The target is a bacterial DUF4440 domain-containing protein.

Target sequence: MTKAQWAAGMKDPTNVAAQSKDMADDYTEFNAQFATRLDGKEMNSRLAEASAKDASRGIAAEMTNPKVQVYNGDVAILTYNYVGMTRDKDGKTEPNRAKSTRVYVKKGDKWMLVHANFAADPLPKD

Starting minibinder sequence: MLEKYKKYFPEEVIEALEKYFDLIKERFKGNEELAEVLSEILLKEALILSEYTDDLETYDKVFKKLLNFKFIRR

Co-folded model of the target and the binder:
């Protein structure tokens, strides 16, 4: 996996179409917002496209503590601590965090995203 | 869409599903595509929860998270 391909997977929290471009048709996702696995690129695309019309959005995002593990020359696991901010429709900002895992499989010259887990990363409560 | 699942859930869970279908439609009024996708996810969440809990408070806590959905790449 090249640094450029790895960086492209990191770059695009706001460009829905570009993220879908390198996603496998059988992509799966765990996301702390849902109590179920999301199955398929199509489901992800429907959510992303519908959400582009919504007022809530991310206003900052950072991939911290990144690590890439490559196996057999064609499987890559990217893990990191996501730190970001969102603004709701009322202008209120909220921090958000995740322990993120992305799994890629190489097809030709491209690393295709086949799985992601955006696990909860709660801060301690008072 | 709910008709084919009414046989598989206790009546109290069906009532919760109907409540949250309406709440999702209201919360995302003007964006029918998003409401539809989230309603499909709501049903899948109910199916998963039915495998390990009968607690209606747990269903409610899980379902209401969809009302705060924000699409964020993490």
């Amino acid at each position: 996996m090249t640094k450029a391909q790895w960086a492209a997977g990191m770059k695009d929290p706001t460009n829905v179409a570009a993220q879908s471009k390198d996603m496998a048709d059988d992509y799966t996702e765990f996301n702390a917002q849902f109590a179920t696995r999301l199955d398929g690129k199509e489901m992800n695309s429907r959510l992303a496209e519908a959400s582009a019309k919504d007022a809530s959005r991310g206003i900052a995002a950072e991939m911290t503590n990144p690590k890439v593990q490559v196996y057999n020359g064609d499987v890559a696991i990217l893990t990191y601590n996501y730190v970001g901010m969102t603004r709701d429709k009322d202008g209120k900002t909220e921090p958000n965090r995740a322990k993120s895992t992305r799994v890629y499989v190489k097809k030709g010259d491209k690393w295709m995203l086949v799985h992601a887990n955006f696990a909860a990363d709660p801060l301690p409560k008072d | 869409m709910l008709e084919k699942y009414k046989k598989y859930f206790p009546e109290e869970v069906i009532e919760a599903l109907e409540k949250y279908f309406d709440l999702i439609k209201e919360r995302f009024k003007g964006n029918e595509e998003l409401a539809e996708v989230l309603s499909e996810i709501l049903l899948k969440e109910a199916l998963i929860l039915s495998e390990y809990t009968d607690d209606l408070e747990t269903y409610d806590k899980v379902f209401k998270k969809l009302l705060n959905f924000k699409f964020i790449r993490r």

Nothing here was measured: every structure and every effect on binding is a model's prediction.

## Mutant 1: E33D+I41T

With E33D+I41T, the binder is predicted to bind the target less tightly than the starting design. Both positions lie in the binder's third helix, where Glu33 forms a salt bridge with target Lys53 and Ile41 rests against target Phe34, Leu38 and Leu47. The mutant cannot be placed reliably, so its contacts are unknown. The shorter aspartate may struggle to reach the lysine, and the small, polar threonine may cover the hydrophobic patch poorly.

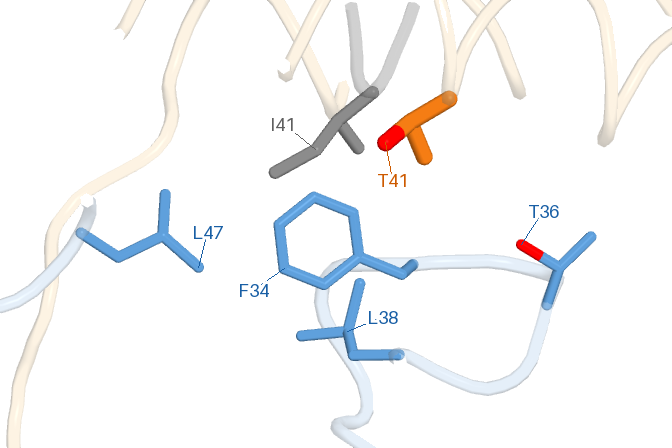
I41T, with the old side chain in gray, the new one in orange, and target Phe34, Thr36, Leu38 and Leu47 in blue. Only one of the repeated predictions is pictured each time, with dashes for its possible hydrogen bonds; the text counts only contacts that most of the models share.

## Mutant 2: N31W+E40W

Carrying N31W+E40W, the design is expected to be a weaker binder than the starting one. In a binder loop, Trp31 trades asparagine's hydrogen bond to the backbone of target Ala50 for one to that of Lys53, and spreads over target Lys53, Asp54, Ala55 and Lys89. In helix 3, Trp40 lies against target Met43 and Arg46 but gives up the salt bridge to Arg46. Binder Leu38, Ile41 and Lys44 all lose some packing, suggesting that the added bulk unsettles the helix.

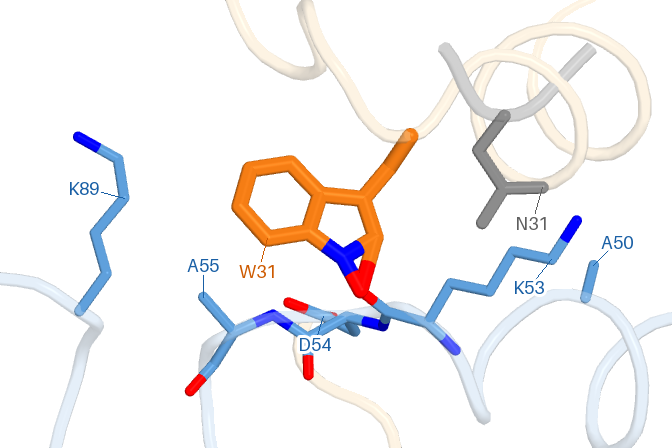
N31W with target Ala50, Lys53, Asp54, Ala55 and Lys89.

## Mutant 3: L38V+F69Q

The predicted interaction between the target and the L38V+F69Q mutant suffers. Binder Leu38 reaches from helix 3 to target Phe34, whereas the shorter valine finds no lasting partner. In the binder's C-terminal tail, Gln69 stays against target Gln33 and Phe34 and adds a hydrogen bond to the Gln33 backbone, but loses phenylalanine's contact with target Leu47. Both edits thin the hydrophobic packing, so either could be responsible.

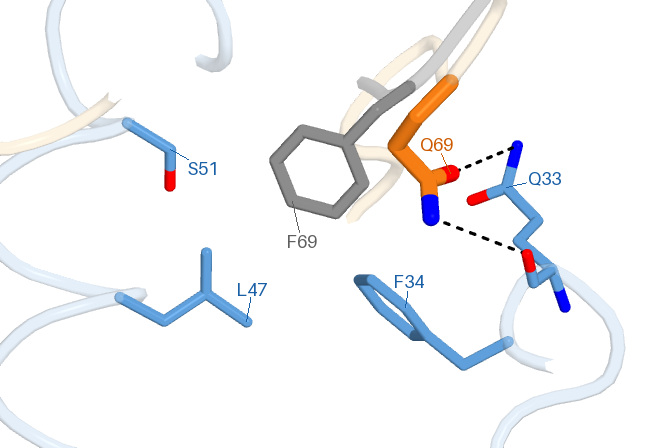
F69Q with target Gln33, Phe34, Leu47 and Ser51.

## Mutant 4: E45N+K70H

With E45N+K70H, the modelled binder holds the target less tightly. Glu45, in helix 3, hydrogen-bonds to the backbone of target Ala35 and touches Ala35 and Thr36, while Asn45 bonds to and touches only Thr36. In the tail, His70 keeps the bond from its own backbone to target Gln33. The lost grip on Ala35 is a plausible cause, though binder Leu38 and Lys44 also lose packing.

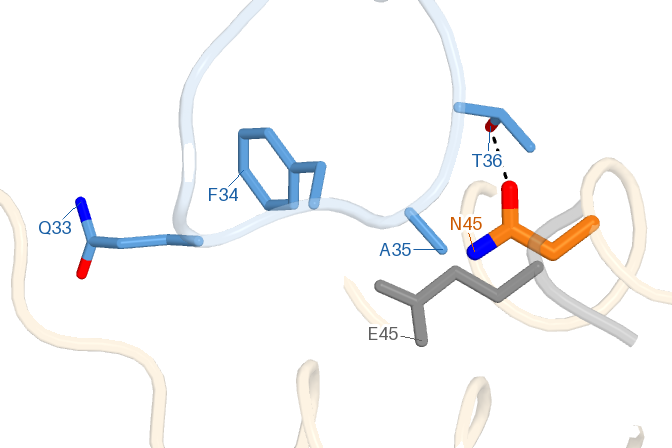
E45N with target Gln33, Phe34, Ala35 and Thr36.

## Mutant 5: E45R+R73K

Carrying E45R+R73K, the design is predicted to be a far weaker binder than the starting one. No dependable structure emerges, leaving only the old contacts as clues. E45R reverses the charge beside target Ala35 and Thr36. In the tail, Arg73 touches target Pro13, hydrogen-bonds to Gln19 and Asn44, and pairs with Glu29. Lysine keeps the charge but may not sustain that network.

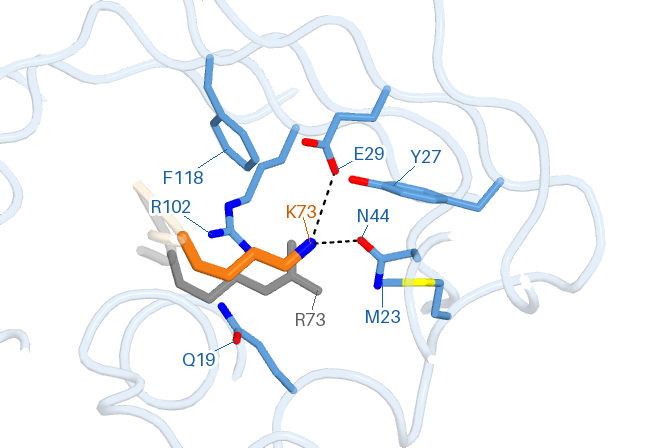
R73K with target residues including Gln19, Glu29 and Asn44.

## Mutant 6: V37F+R74Y

The computed interaction between the target and the V37F+R74Y mutant suffers greatly. Val37, in helix 3, sits against target Arg46 and Leu47, and the terminal Arg74 lies along target Tyr82, Ala98 and Phe118. A large aromatic ring might crowd either site, but the mutant's placement is too uncertain to tell.

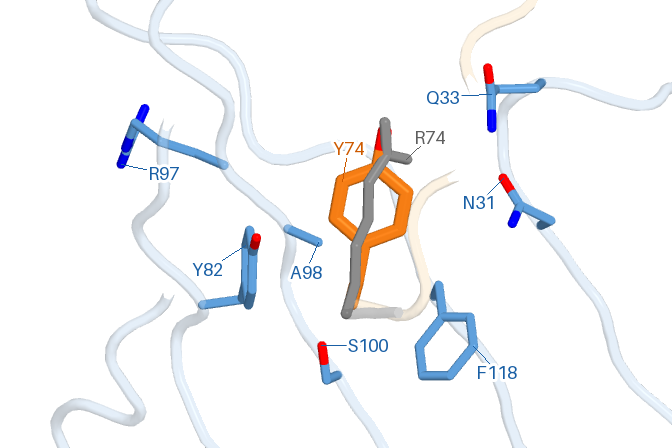
R74Y with target residues including Tyr82, Ala98 and Phe118.

## Mutant 7: E40R+K70V

With E40R+K70V, the binder is expected to bind less tightly. Arg40 puts a positive charge beside target Arg46, where glutamate made a salt bridge, and binder Glu33 switches from target Lys53 to Arg46. Val70 keeps its backbone bond to target Gln33 and also touches Ser56. Charge repulsion seems the likelier cause, although the edits are not tested apart.

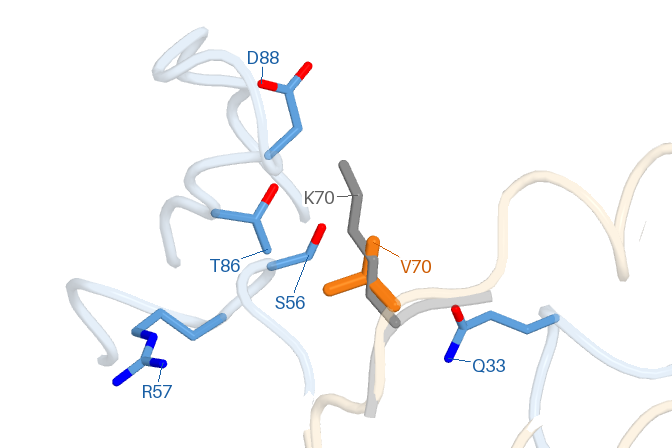
K70V with target residues including Gln33 and Ser56.

## Mutant 8: I48V+R74H

Carrying I48V+R74H, the design is predicted to be a stronger binder than the starting one. In helix 3, Ile48 only grazes target Ala35 and Thr36, while Val48 settles against Thr36. His74 preserves arginine's contacts with target Tyr82, Ala98 and Phe118, and its backbone now bonds to Ser100 as well as Tyr80. Either compact side chain may fit better, even though binder Leu38 slips off target Phe34. Both edits are carried forward.

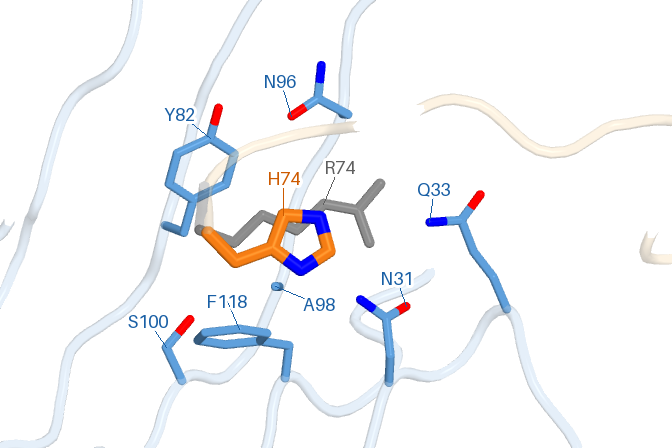
R74H with target residues including Tyr82, Ala98, Ser100 and Phe118.

## Mutant 9: F69Y

The modelled interaction between the target and the F69Y mutant benefits, relative to the best design so far. Tyrosine keeps the ring against target Gln33, Phe34 and Leu47 and adds a hydrogen bond to Ser51. Binder Leu38 also regains target Phe34, and binder Lys44 meets target Met43. The gain probably comes from adding a polar contact without sacrificing packing. F69Y is kept.

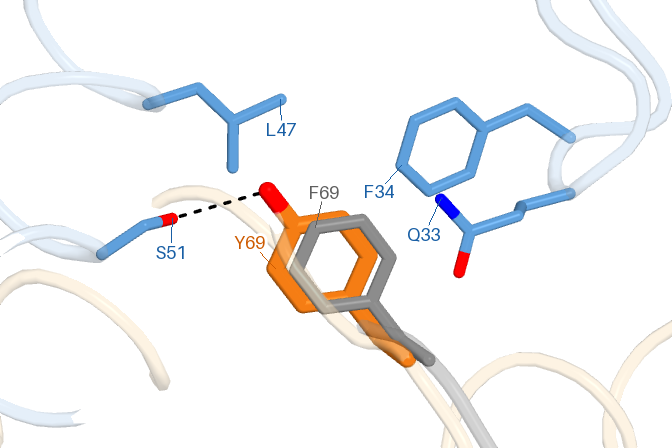
F69Y with target Gln33, Phe34, Leu47 and Ser51.

## Mutant 10: R73H

With R73H, the binder is predicted to bind about as tightly as the best design so far. In that design, Arg73 touches target Met10 and hydrogen-bonds to Gln19, but lies near the like charge of target Arg102. Histidine loses both that bond and the repulsion, and adds contact with target Pro13, while binder His74 loses its bond to target Ser100. These changes may cancel out, and the edit is not kept.

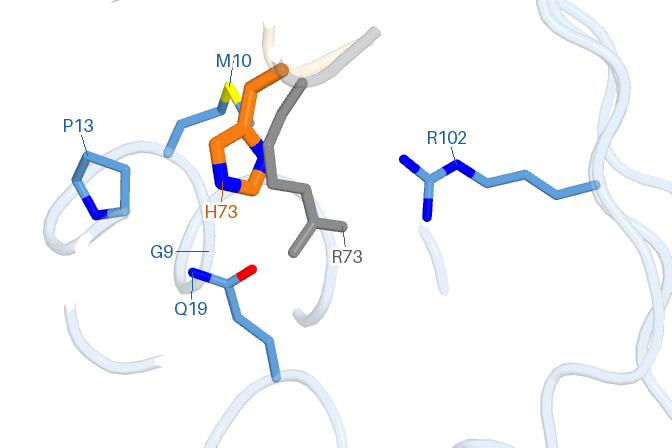
R73H with target Gly9, Met10, Pro13, Gln19 and Arg102.

## Mutant 11: K65N+F71Q

Carrying K65N+F71Q, the binder has much the same expected affinity as the best design so far. In helix 4, Lys65 bonds to the backbone of target Ala32 and leans on Gln33, whereas Asn65 merely brushes Gln33. In the tail, Gln71 exchanges phenylalanine's packing against target Ala48 for hydrogen bonds to Ser51 and the backbones of Ala48 and Ala52. One edit may offset the other, and neither is kept.

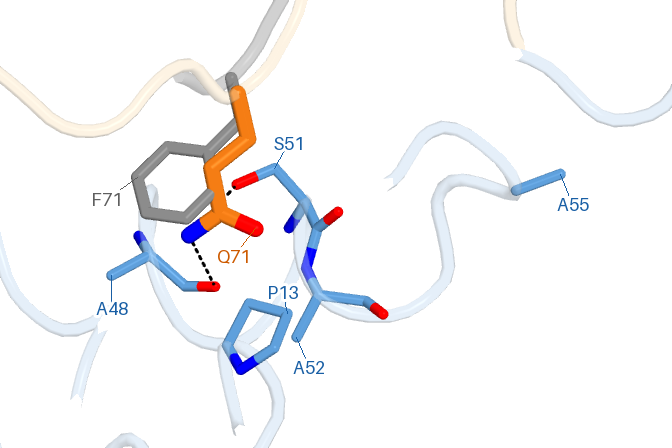
F71Q with target residues including Ala48, Ser51 and Ala52.

## Mutant 12: L38F

The predicted interaction between the target and the L38F mutant suffers badly. Phenylalanine touches target Leu47 as well as Phe34, but elsewhere binder Lys44 leaves target Met43, Val48 leaves target Thr36, and Tyr69 loses its bond to target Ser51. The larger ring seems to gain its own contact by displacing others, a reason to inspect the whole interface after every edit.

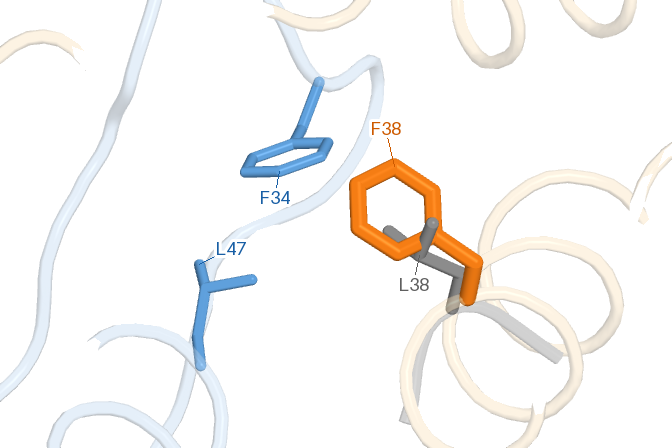
L38F with target Phe34 and Leu47.

## Mutant 13: E40I+I41F

With E40I+I41F, the binder is computed to bind less tightly. Ile40 touches target Met43 but cannot form a salt bridge with Arg46, a role that passes to binder Glu36. Phe41 extends isoleucine's coverage of target Phe34 and Leu38 to Met43 and Leu47, while binder Lys44 loses its packing against target Thr36 and Met43. The missing charge, the extra bulk or both may be responsible.

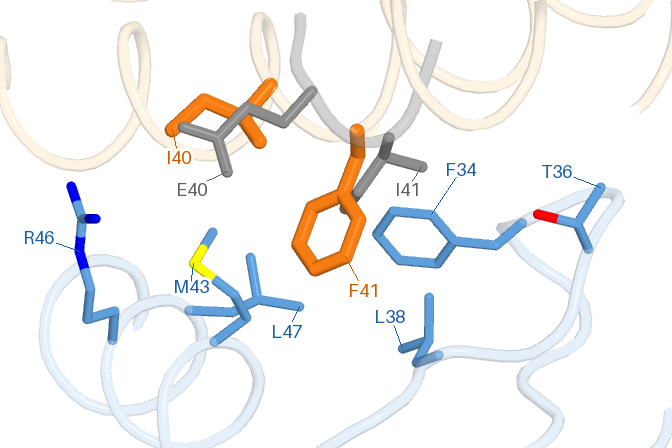
E40I+I41F with target Phe34, Thr36, Leu38, Met43, Arg46 and Leu47.

## Mutant 14: L38P

Carrying L38P, the design is predicted to be a much weaker binder than the best design so far. Pro38 touches target Leu47 instead of Phe34. Proline lacks the backbone NH that a helix needs for hydrogen bonding, so it probably distorts helix 3. Consistent with this, binder Asn31 loses its bond to target Ala50, and binder Glu40 its salt bridge to target Arg46. New contacts, such as binder Arg27 with target Asp54, do not compensate.

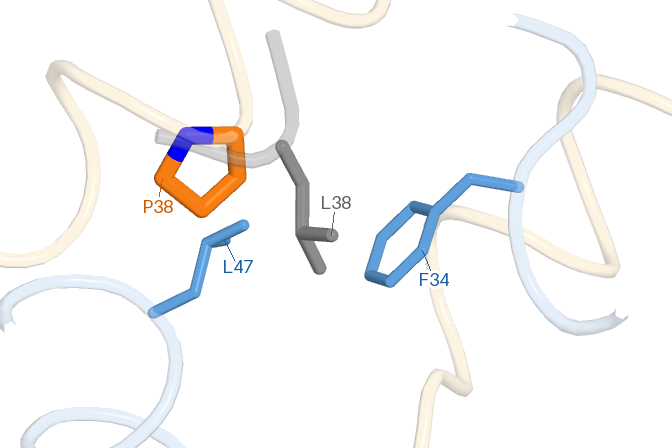
L38P with target Phe34 and Leu47.

## Mutant 15: I41M+E45K

The modelled interaction between the target and the I41M+E45K mutant suffers severely. Met41 keeps target Phe34 but shifts from Leu38 to Met43 and Leu47. Lys45 abandons target Ala35, touching Phe34 and hydrogen-bonding to Thr36 instead. Binder Leu38 and Lys44 lose the same packing as in E45N+K70H, which hints that Glu45 helps seat the helix, though I41M may share the blame.

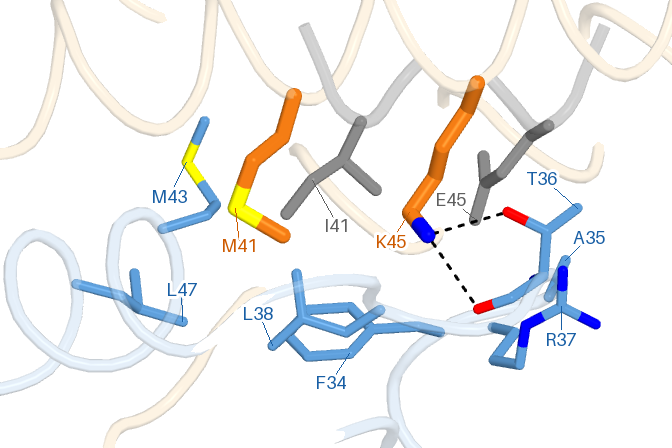
I41M+E45K with target residues including Phe34, Ala35, Thr36, Leu38 and Met43.

## Mutant 16: E33F+L34I

With E33F+L34I, the binder is expected to bind far less tightly. By now Glu33 only skims target Ala50 and Lys53. Phe33 rests on Ala50, as does its helix 3 neighbor Ile34, like the leucine before it. These local contacts do not explain so large a drop. Farther away, binder Tyr69 loses its bond to target Ser51 and binder Lys44 leaves target Met43, which may signal a shifted fit.

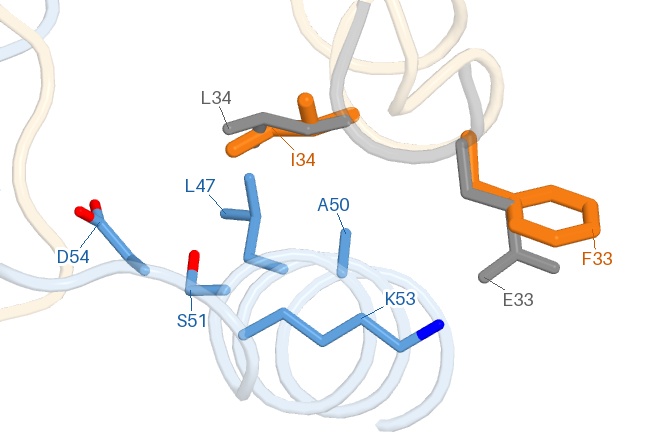
E33F+L34I with target Leu47, Ala50, Ser51, Lys53 and Asp54.

## Mutant 17: L66T+I72S

Carrying L66T+I72S, the design is predicted to be a far stronger binder than the best design so far. In helix 4, Thr66 keeps leucine's contact with target Phe34. In the tail, Ile72 lies against target Thr86 and Asn96, whereas Ser72 hydrogen-bonds to Tyr82 and Asn96. Binder Arg27, Val62 and Lys70 also gain contacts with target Lys89, Ala35 and Thr86, respectively, though the tail loses some others. Serine plausibly suits its polar surroundings better, but its effect cannot be separated from that of L66T. Both edits are carried forward.

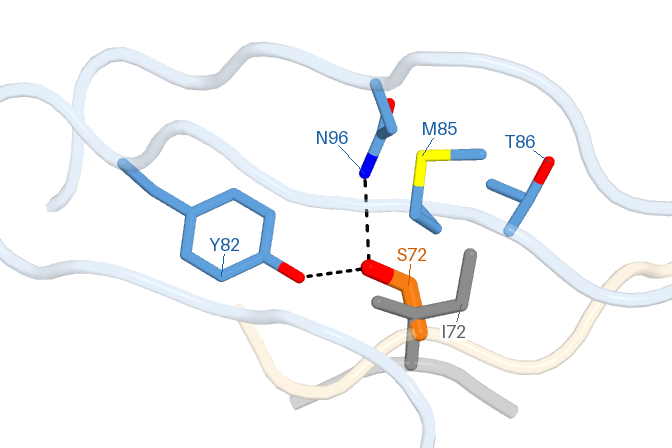
I72S with target Tyr82, Met85, Thr86 and Asn96.

## Mutant 18: N31R

The computed interaction between the target and the N31R mutant suffers greatly. Binder Asn31 hydrogen-bonds to target Asp54 and the backbone of Ala50. Arginine replaces these bonds with a salt bridge to Asp54, while binder Arg27 and Lys70 lose their new packing and Tyr69 loses its bond to target Ser51. The short asparagine may hold the loop in a position that the long arginine cannot. The edit is dropped.

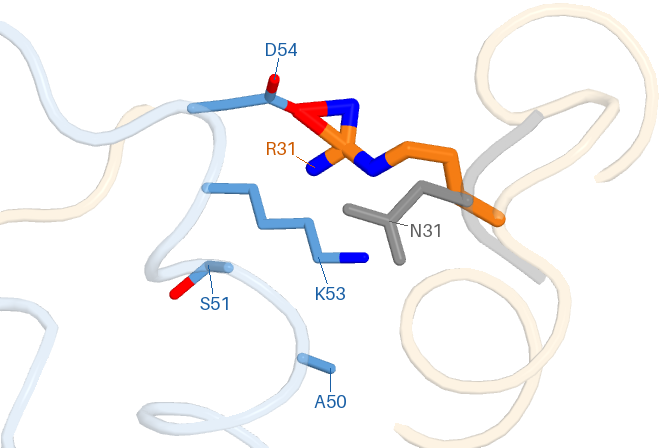
N31R with target Ala50, Ser51, Lys53 and Asp54.

## The resulting design

The best design overall carries I48V+L66T+F69Y+I72S+R74H. It is predicted to bind far more tightly than the starting design, with a confidently modelled interface.

Final sequence: MLEKYKKYFPEEVIEALEKYFDLIKERFKGNEELAEVLSEILLKEALVLSEYTDDLETYDKVFKKTLNYKFSRH

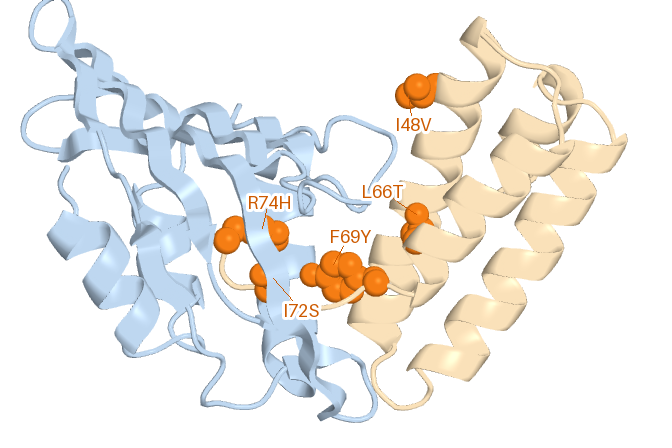
The whole final complex, with the target in pale blue, the binder in pale orange and the side chains that differ from the start as orange spheres.

## What this target wants from a binder

The predictions favor medium-sized aliphatic side chains along helix 3, with binder Val37, Leu38 and Ile41 covering the hydrophobic patch around target Phe34, Leu38 and Leu47. Polar anchors surround them: binder Asn31 at target Ala50 and Asp54, Glu40 at target Arg46, and Glu45 at the target's Ala35 backbone. Single edits support leucine at 38 and asparagine at 31, while the evidence for the others comes from pairs.

In the tail, the predictions favor tyrosine at binder position 69, whose ring covers the same patch while its hydroxyl reaches target Ser51. They also favor a small polar Ser72 beside target Tyr82 and Asn96, together with Thr66 at target Phe34, and a compact His74 against target Phe118, together with Val48 at target Thr36.

The predictions disfavor phenylalanine or proline at binder position 38 and large side chains at 31. Every mutant that replaces Ile41, Glu40 or Glu45 also fares worse, as do the pairs that bring phenylalanine to 33 or 37. In these models, an extra contact at the edited position is not enough, and an edit has to be judged by what it does to the rest of the interface.